# A nanobody against a helical face of ribonuclease VapC

The surface covered by the binder lay on the helices of VapC, a bacterial ribonuclease, and mixed aromatic side chains with acidic and basic ones. The binder was a nanobody of 113 residues.

Target sequence: MKRFVDTNVLVYAYDRSAGEKHRAARALVEELWRTGEGCLSVQVLQEFYVSVTRKVRRPVSREEATGMVEDFLSWTVHSPLGRDVVHAAELGRRESLSFWDAMILTSARTLGCGVLLSEDLNPGQSYDGVKVVNPLRRESE

Starting nanobody sequence: QVQLQESGGGLVQPGGSLRLSCAASGTDFSRALLGWYRQAPGKERELVASINYARTIMYAESVEGRFTISRDNVKNTLYLQMNSLKPEDTAMYYCRDMLKGSWGQGTQVTVSS

This is the structural model for those sequences.
């Protein structure tokens, strides 16, 4: 089953300072490398690049970040069209989501992902057939 | 088109070392994302270590500090130095060109007393 990975989850997989979130995100990303079921978008890759080069506690070099982005081009990566912006704007208004969150969901829907792996949105809720799941939450039985 | 040939597996005692090699052809080795995977009996293949063209390396937590991945772009060869081997490292080890999705045939590593 294809699973779309939100930026924060991807960044945690490369941020050793994130503790348990790093370990959980790392295991998830390794599984998706093995299965080939991981999905991303250009937006996620752009946000990832900025985060790992500037926002994390131990930033990586621009060369290293570029290599990581190039590695992820082997995943299924959505390149938004102008029409996707319109869809996201309408979704965001309808569901009271930020525009950028609506763009993530629009990309996930366009790729046919049944699941968006995200820490932020409302886990358990579905948007246009995309269910949000928090892969970093450890409270389940 | 892409051809990957692993070697260097064998039987070792716990605490021992092995060095795996993977000779590659039919790929742009200098730009490849290369990885070692392993598959223990009854389990799925898991990523052990990867290295990209910019020398960014990822290790599985279970091997970090004990295994070292490296690449020789002149010889088109990927290496895995495995130290402090444990019985749970027993598996078939595979080389992979992760961008092309290509697999080698595997080399067996067995760690037993």
């Amino acid at each position: 089953m294809k699973r779309f990975v939100d930026t924060n989850v991807l960044v945690y997989a490369y941020d050793r300072s994130a503790g348990e979130k790093h370990r959980a995100a790392r295991a998830l990303v390794e599984e998706l490398w093995r299965t080939g079921e991981g999905c991303l978008s250009v937006q996620v890759l752009q946000e990832f690049y900025v985060s790992v080069t500037r926002k994390v506690r131990r930033p990586v070099s621009r060369e290293e970040a570029t290599g990581m982005v190039e590695d992820f081009l082997s995943w299924t990566v959505h390149s938004p069209l102008g029409r996707d912006v319109v869809h996201a704007a309408e979704l965001g208004r309808r569901e009271s989501l930020s525009f950028w969150d609506a763009m993530i969901l629009t990309s996930a829907r366009t790729l046919g992902c049944g699941v968006l792996l995200s820490e932020d949105l409302n886990p358990g809720q579905s948007y246009d057939g995309v269910k949000v799941v928090n892969p970093l939450r450890r409270e389940s039985e | 088109q892409v051809q990957l040939q692993e070697s260097g597996g064998g039987l070792v005692q716990p605490g021992g070392s092995l060095r795996l090699s993977c000779a590659a052809s039919g790929t742009d080795f200098s730009r490849a994302l290369l990885g070692w995977y392993r598959q223990a009996p009854g389990k799925e293949r898991e990523l052990v270590a990867s290295i990209n063209y910019a020398r960014t390396i990822m290790y599985a937590e279970s091997v970090e500090g004990r295994f070292t991945i490296s690449r020789d772009n002149v010889k088109n060869t990927l290496y895995l130095q495995m130290n402090s081997l444990k019985p749970e490292d027993t598996a078939m080890y595979y080389c992979r060109d992760m961008l092309k999705g290509s697999w080698g045939q595997g080399t067996q590593v067995t760690v037993s007393s």

Residues were numbered sequentially along each chain, not by an antibody scheme. One part of the target surface ran from Tyr14 through Arg23, Arg26 and Glu30 to Trp33 and Arg34, and another from Glu63 to Ser74. All structures and binding effects were computed with a model, not measured. In each round, swaps were made in the best design so far, called the reference, and the variant was compared with it.

## CDR3 and CDR2 along the target helices

Round 1 made the CDR3 swap Leu99Ile. The starting design could not be placed reliably on the target, so Leu99 had no assignable contacts. With this swap, binding was expected to increase, and the variant became the reference. Ile99 rested against the target's Asp71 and Ser74. Its branched side chain may have fitted better there, although no starting pose was available for comparison.

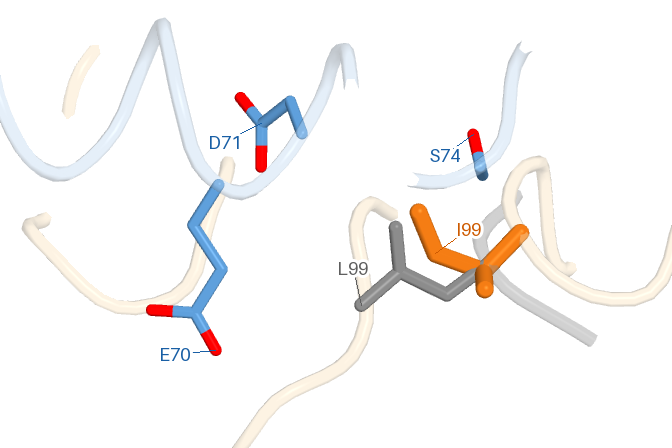
Leu99Ile near the target's Glu70, Asp71 and Ser74, with the old side chain in gray, the new one in orange and target residues in blue. Only one of the repeated predictions is pictured each time, with dashes for its possible hydrogen bonds; only those that persist from model to model count as bonds in the text.

Round 2 tested Arg96Asn in CDR3, where the arginine donated a hydrogen bond to the backbone of the target's Trp33. The swap likely disfavored complex formation and was discarded. No dependable pose emerged. Asparagine can also donate hydrogen bonds, but was probably too short to reach this one.

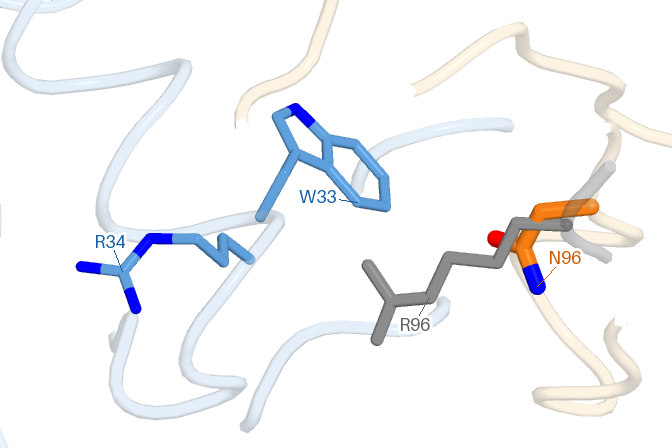
Arg96Asn beside the target's Trp33 and Arg34.

Round 3 introduced Ala54Pro in CDR2, at an alanine that only grazed the target's Glu63 and Gly67. The swap probably impaired binding severely and was not kept. The binder's placement became uncertain. Such faint contacts hardly explained the loss, but proline restricts the backbone and may have distorted the loop.

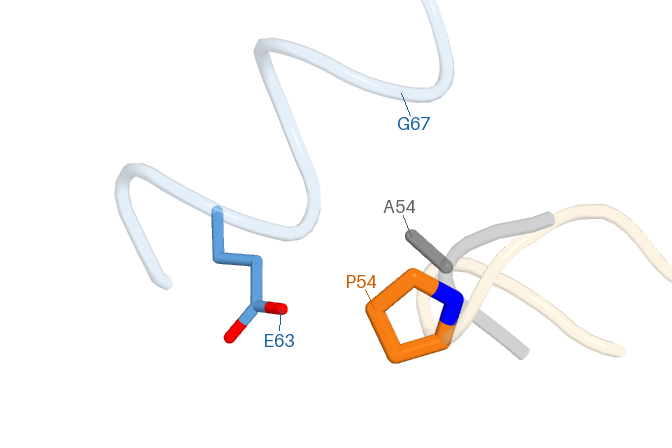
Ala54Pro, laid onto the earlier design's pose, near the target's Glu63 and Gly67.

Round 4 applied Met58Glu to a CDR2 residue that lay against the target's Tyr14 and Arg26. Predicted binding was far weaker than in the reference, so methionine stayed. The variant had no reliable pose. Although glutamate might have paired with Arg26, it replaced a nonpolar surface with a charge and may have been repelled by the target's Glu30.

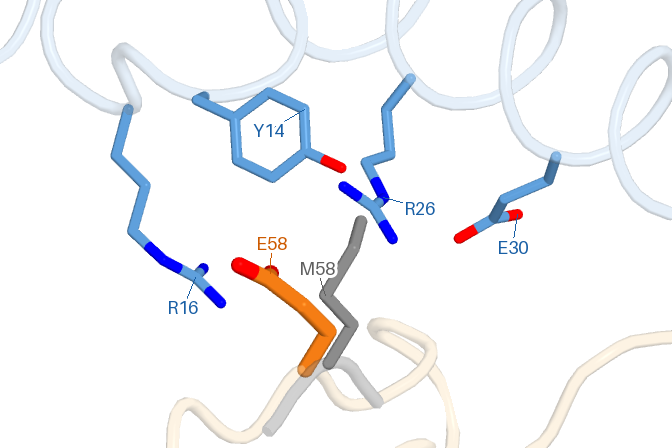
Met58Glu among the target's Tyr14, Arg16, Arg26 and Glu30.

## The loops around the target's Trp33, Glu70 and Asp71

Round 5 combined Leu33Phe + Ile99Lys. In CDR1, Leu33 sat against the target's Trp33 and Asp71, while Ile99 touched Asp71 and Ser74. Binding was expected to increase greatly, and both swaps entered the reference. Phe33 kept the leucine's partners, and Lys99 kept the isoleucine's while adding salt bridges to Glu70 and Asp71. Elsewhere, the binder's Met58 lost contact with Tyr14. An aromatic ring beside tryptophan and a positive charge beside two acids were both plausible gains, but their shares could not be separated.

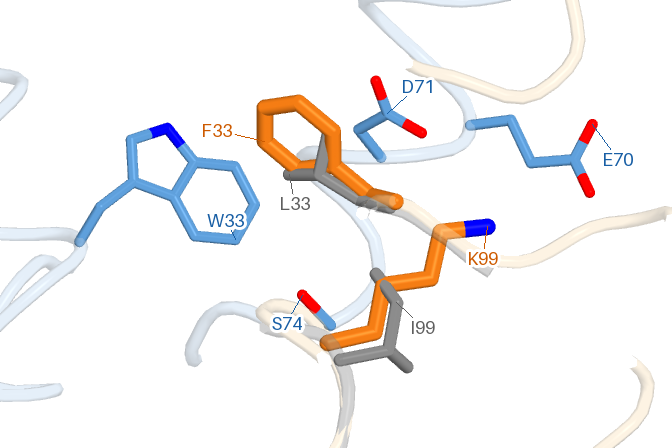
Leu33Phe + Ile99Lys facing the target's Trp33, Glu70, Asp71 and Ser74.

Round 6 made the CDR1 swap Ala32Ser, at a residue with no persistent target contact. It likely left complex formation about unchanged, and the reference retained alanine. Serine found no steady partner either, so its hydroxyl presumably had nothing to add.

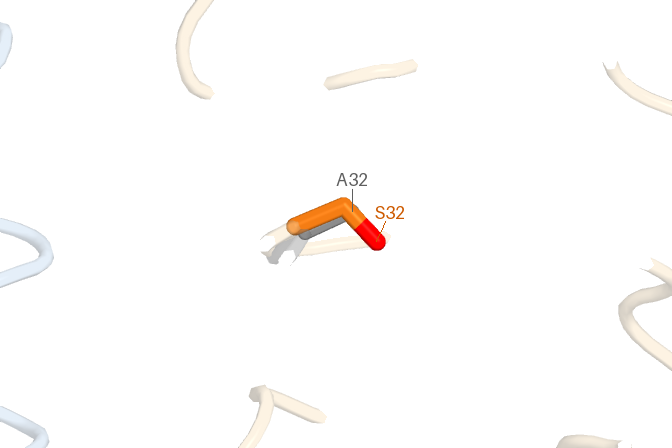
Ala32Ser, with no target residue close enough to be drawn.

Round 7 paired Tyr53Arg + Arg96Trp. Tyr53 in CDR2 lay against the target's Gly67 and Glu70 and hydrogen-bonded to the latter. Arg96 now leaned on Arg34 and hydrogen-bonded to the backbone of both Trp33 and Arg34. The pair probably impaired binding and was dropped. Arg53 formed a salt bridge with Glu70, but Trp96 only brushed its neighbors on the target. The binder also lost the Lys99 bridge to Glu70 and two framework contacts with Arg34, from Tyr37 and Glu44. One new bridge apparently did not offset these losses, though neither swap was tested alone.

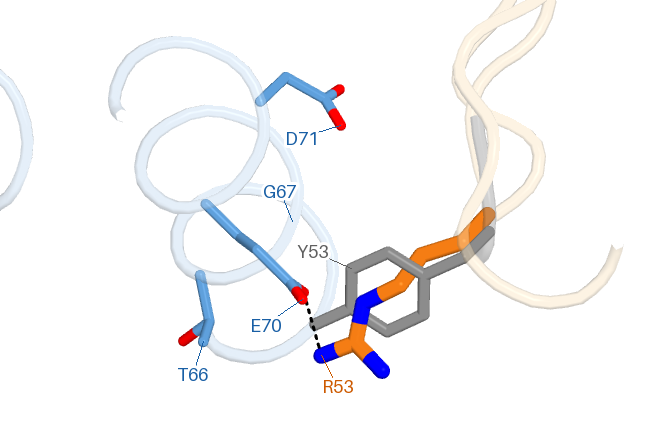
Tyr53Arg near the target's Thr66, Gly67, Glu70 and Asp71.

Round 8 tested Met58Trp, where the methionine now touched only the target's Arg26. Modelled binding was weaker than in the reference, and the swap was set aside. Trp58 reached Tyr14, Arg26 and Glu30, so the wider contact did not explain the outcome. The rigid ring may have fitted less comfortably than flexible methionine.

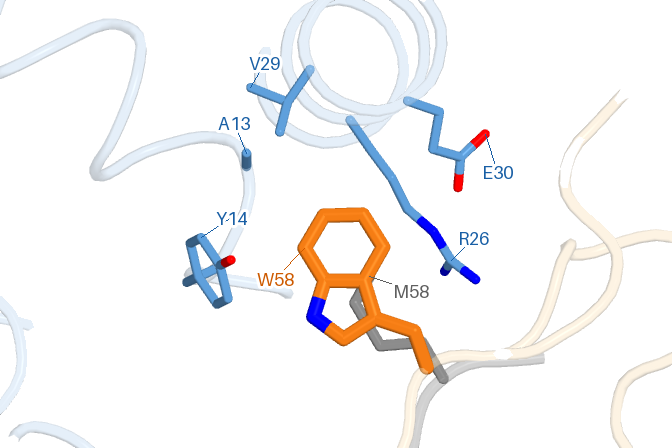
Met58Trp among the target's Tyr14, Arg26, Val29 and Glu30.

Round 9 introduced Phe33Gln, replacing the ring that lay against the target's Trp33 and Asp71. Binding was expected to decrease sharply, and phenylalanine remained. The complex could no longer be modelled with confidence. A polar amide was probably a poor substitute for a hydrophobic surface against tryptophan.

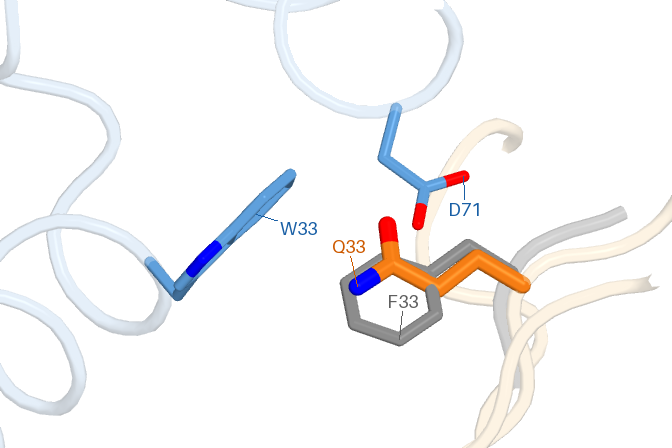
Phe33Gln beside the target's Trp33 and Asp71.

Round 10 combined Met58Ala + Lys99Glu. Met58 touched the target's Arg26, while Lys99 bridged Glu70 and Asp71 and contacted Ser74. Together the swaps likely disfavored complex formation strongly, and neither was kept. No trustworthy pose was found. Glu99 would have faced two like charges and Ala58 would have offered Arg26 little surface, so either could have been responsible.

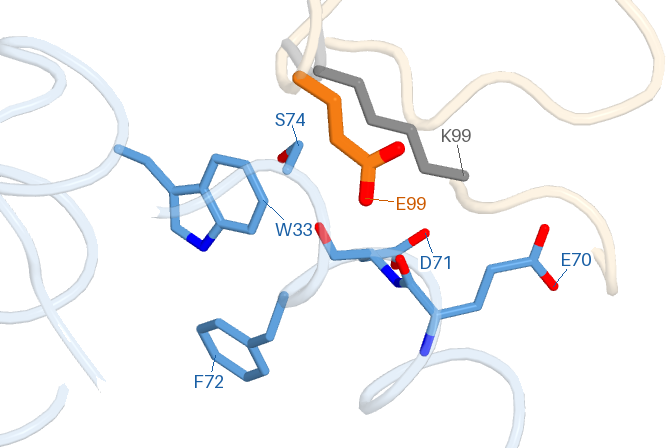
Lys99Glu, laid onto the earlier design's pose, near the target's Glu70, Asp71 and Ser74.

Round 11 exchanged two basic residues through Arg96Lys + Lys99Arg. Arg96 held the target backbone at Trp33 and Arg34, and Lys99 paired with Glu70 and Asp71. The exchange probably impaired binding greatly, and the reference stood. Lys96 made only glancing contact, without the hydrogen bonds. Arg99 bridged Glu70 and touched Ser74 but lost Asp71, while the binder's Met58 regained Tyr14. Since charge was conserved, side-chain shape and hydrogen-bond geometry seemed to matter at one or both positions.

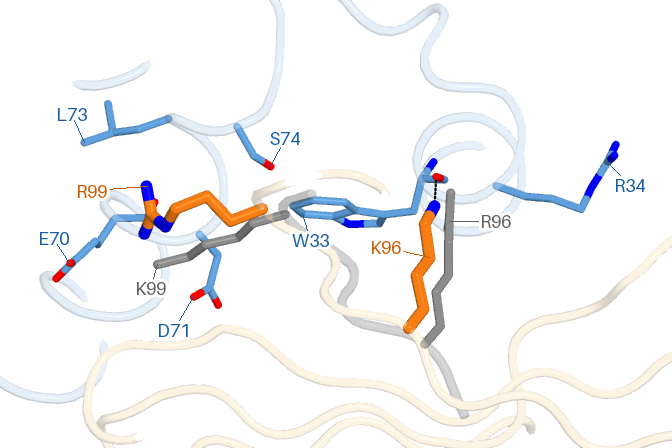
Arg96Lys + Lys99Arg near the target's Trp33, Arg34, Glu70, Asp71 and Ser74.

## CDR1, CDR2 and their neighbors on the target

Round 12 made two CDR1 swaps, Arg31Trp + Phe33Leu. Arg31 formed a salt bridge with the target's Glu70, and Phe33 met Trp33 and Asp71. Predicted binding was much weaker than in the reference, and both swaps were abandoned. Trp31 had no lasting contact, whereas Leu33 kept the same partners as phenylalanine. The binder's Tyr53 lost its hydrogen bond to Glu70, and its Glu61 gained contact with Arg23. The missing salt bridge, the smaller side chain at position 33, or both may have caused the decline.

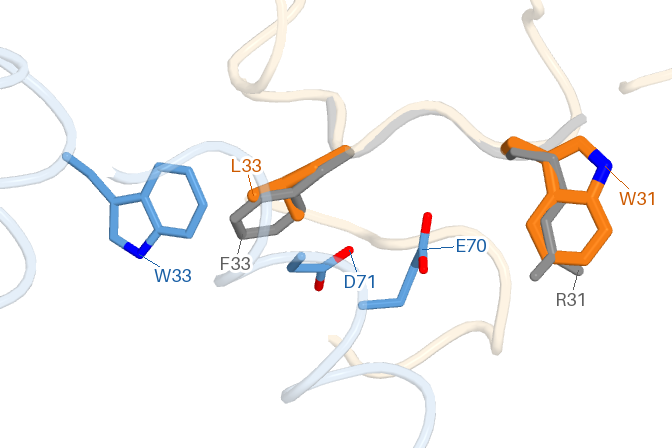
Arg31Trp + Phe33Leu near the target's Trp33, Glu70 and Asp71.

Round 13 paired Asn52Met + Tyr53Thr in CDR2. Asn52 touched and hydrogen-bonded to the target's Asp71, while Tyr53 engaged Gly67 and Glu70. Binding was expected to fall steeply, so the reference was unchanged. The variant could not be positioned reliably. Methionine could not have replaced the hydrogen bond to Asp71, a plausible cause, although the threonine may also have contributed.

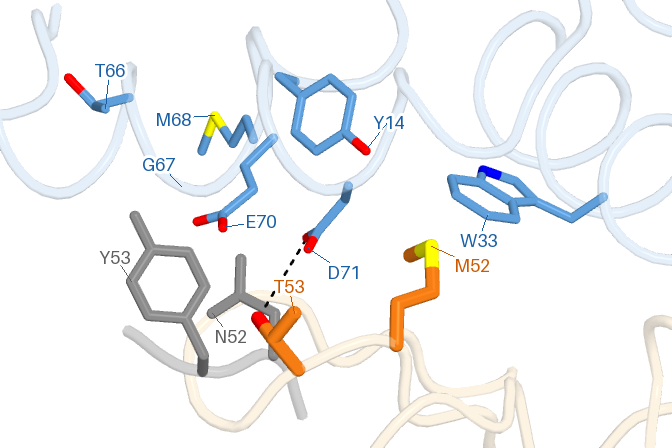
Asn52Met + Tyr53Thr near the target's Gly67, Met68, Glu70 and Asp71.

Round 14 tested Tyr53Ser alone, removing the ring that lay on the target's Gly67 and Glu70 and hydrogen-bonded to Glu70. The swap likely favored complex formation, and the variant became the reference. Ser53 made no steady target contact, and the binder's Lys99 lost its bridge to Glu70, so the contacts did not account for the gain. A smaller residue may have relieved crowding. In hindsight, loss of the tyrosine was unlikely to explain rounds 7 and 13 by itself.

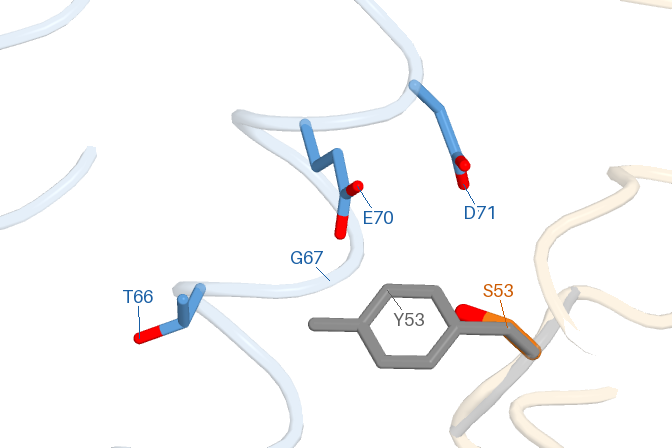
Tyr53Ser near the target's Thr66, Gly67, Glu70 and Asp71.

Round 15 combined Arg31Tyr + Thr56Asp. Arg31 still bridged the target's Glu70, and Thr56 in CDR2 lightly touched Glu64 and Met68. The pair probably impaired binding severely and was not adopted. Tyr31 found no stable partner, and Asp56 only skimmed Met68. As in round 12, an aromatic residue at position 31 removed the salt bridge, but a new negative charge near Glu64 may also have been costly.

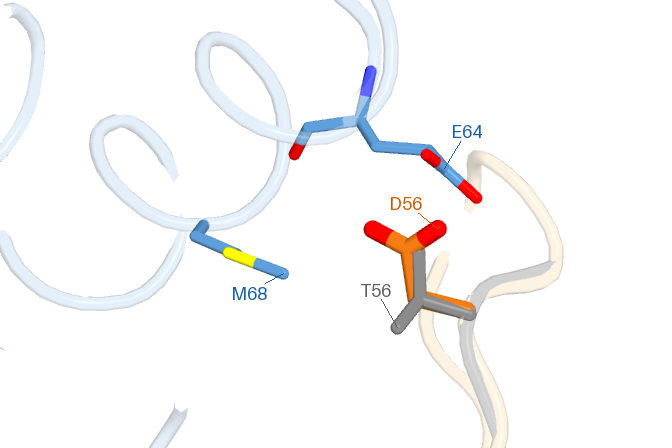
Thr56Asp beside the target's Glu64 and Met68.

Round 16 applied Met58Tyr + Arg96Asp. Met58 rested on the target's Arg26, and Arg96 touched Arg34 and bonded to the backbone of Trp33 and Arg34. Modelled binding was far weaker than in the reference, and the pair was discarded. No credible pose remained. Aspartate could not have donated the arginine's hydrogen bonds, and tyrosine may have fitted poorly, as suggested for tryptophan in round 8.

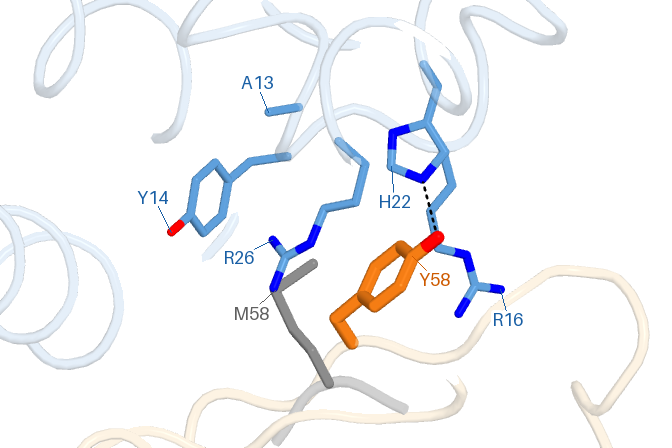
Met58Tyr among the target's Tyr14, Arg16, His22 and Arg26.

## The interface as a whole

The best design was the reference from round 14, which differed from the start by Leu33Phe + Tyr53Ser + Leu99Lys. It was predicted to bind far better than the starting nanobody, through a confidently modelled interface.

Final nanobody sequence: QVQLQESGGGLVQPGGSLRLSCAASGTDFSRAFLGWYRQAPGKERELVASINSARTIMYAESVEGRFTISRDNVKNTLYLQMNSLKPEDTAMYYCRDMKKGSWGQGTQVTVSS

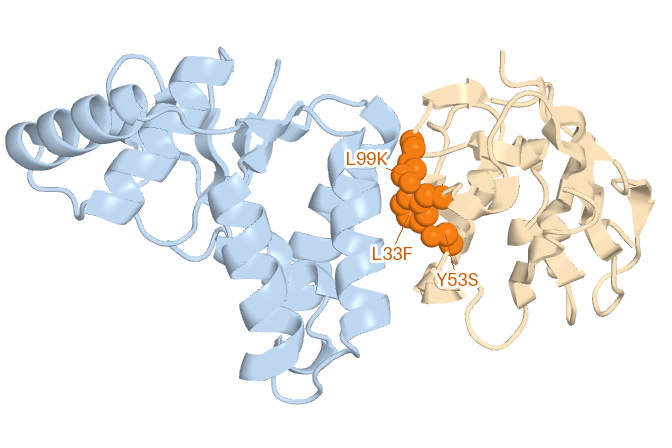
The final complex, with the target in pale blue, the binder in pale orange and side chains that differ from the start as orange spheres.

The predictions favored positive and hydrogen-bonding side chains against the target's acidic pair: Arg31 bridged Glu70, Lys99 bridged Asp71 and touched Ser74, and Asn52 hydrogen-bonded to Asp71. Support for these three choices came from contacts and paired swaps only. The target's Trp33 was best served by hydrophobic cover, from the binder's Phe33 and Met98, and its backbone and that of Arg34 by the long hydrogen-bond donor Arg96. At Arg26, flexible Met58 was preferred, alongside a backbone hydrogen bond from Tyr59. The framework contributed Tyr37 and Glu44 against Arg34 and Leu47 against Glu30, although these positions and residues 59 and 98 were never varied.

The predictions also favored serine over tyrosine at binder position 53 and were indifferent between alanine and serine at 32. They argued against glutamine at 33, proline at 54, glutamate or tryptophan at 58 and asparagine at 96. Less directly, they discouraged any other tested replacement of Arg96, aromatic residues at 31, and acidic residues at 56 or 99, near the target's own negative charges.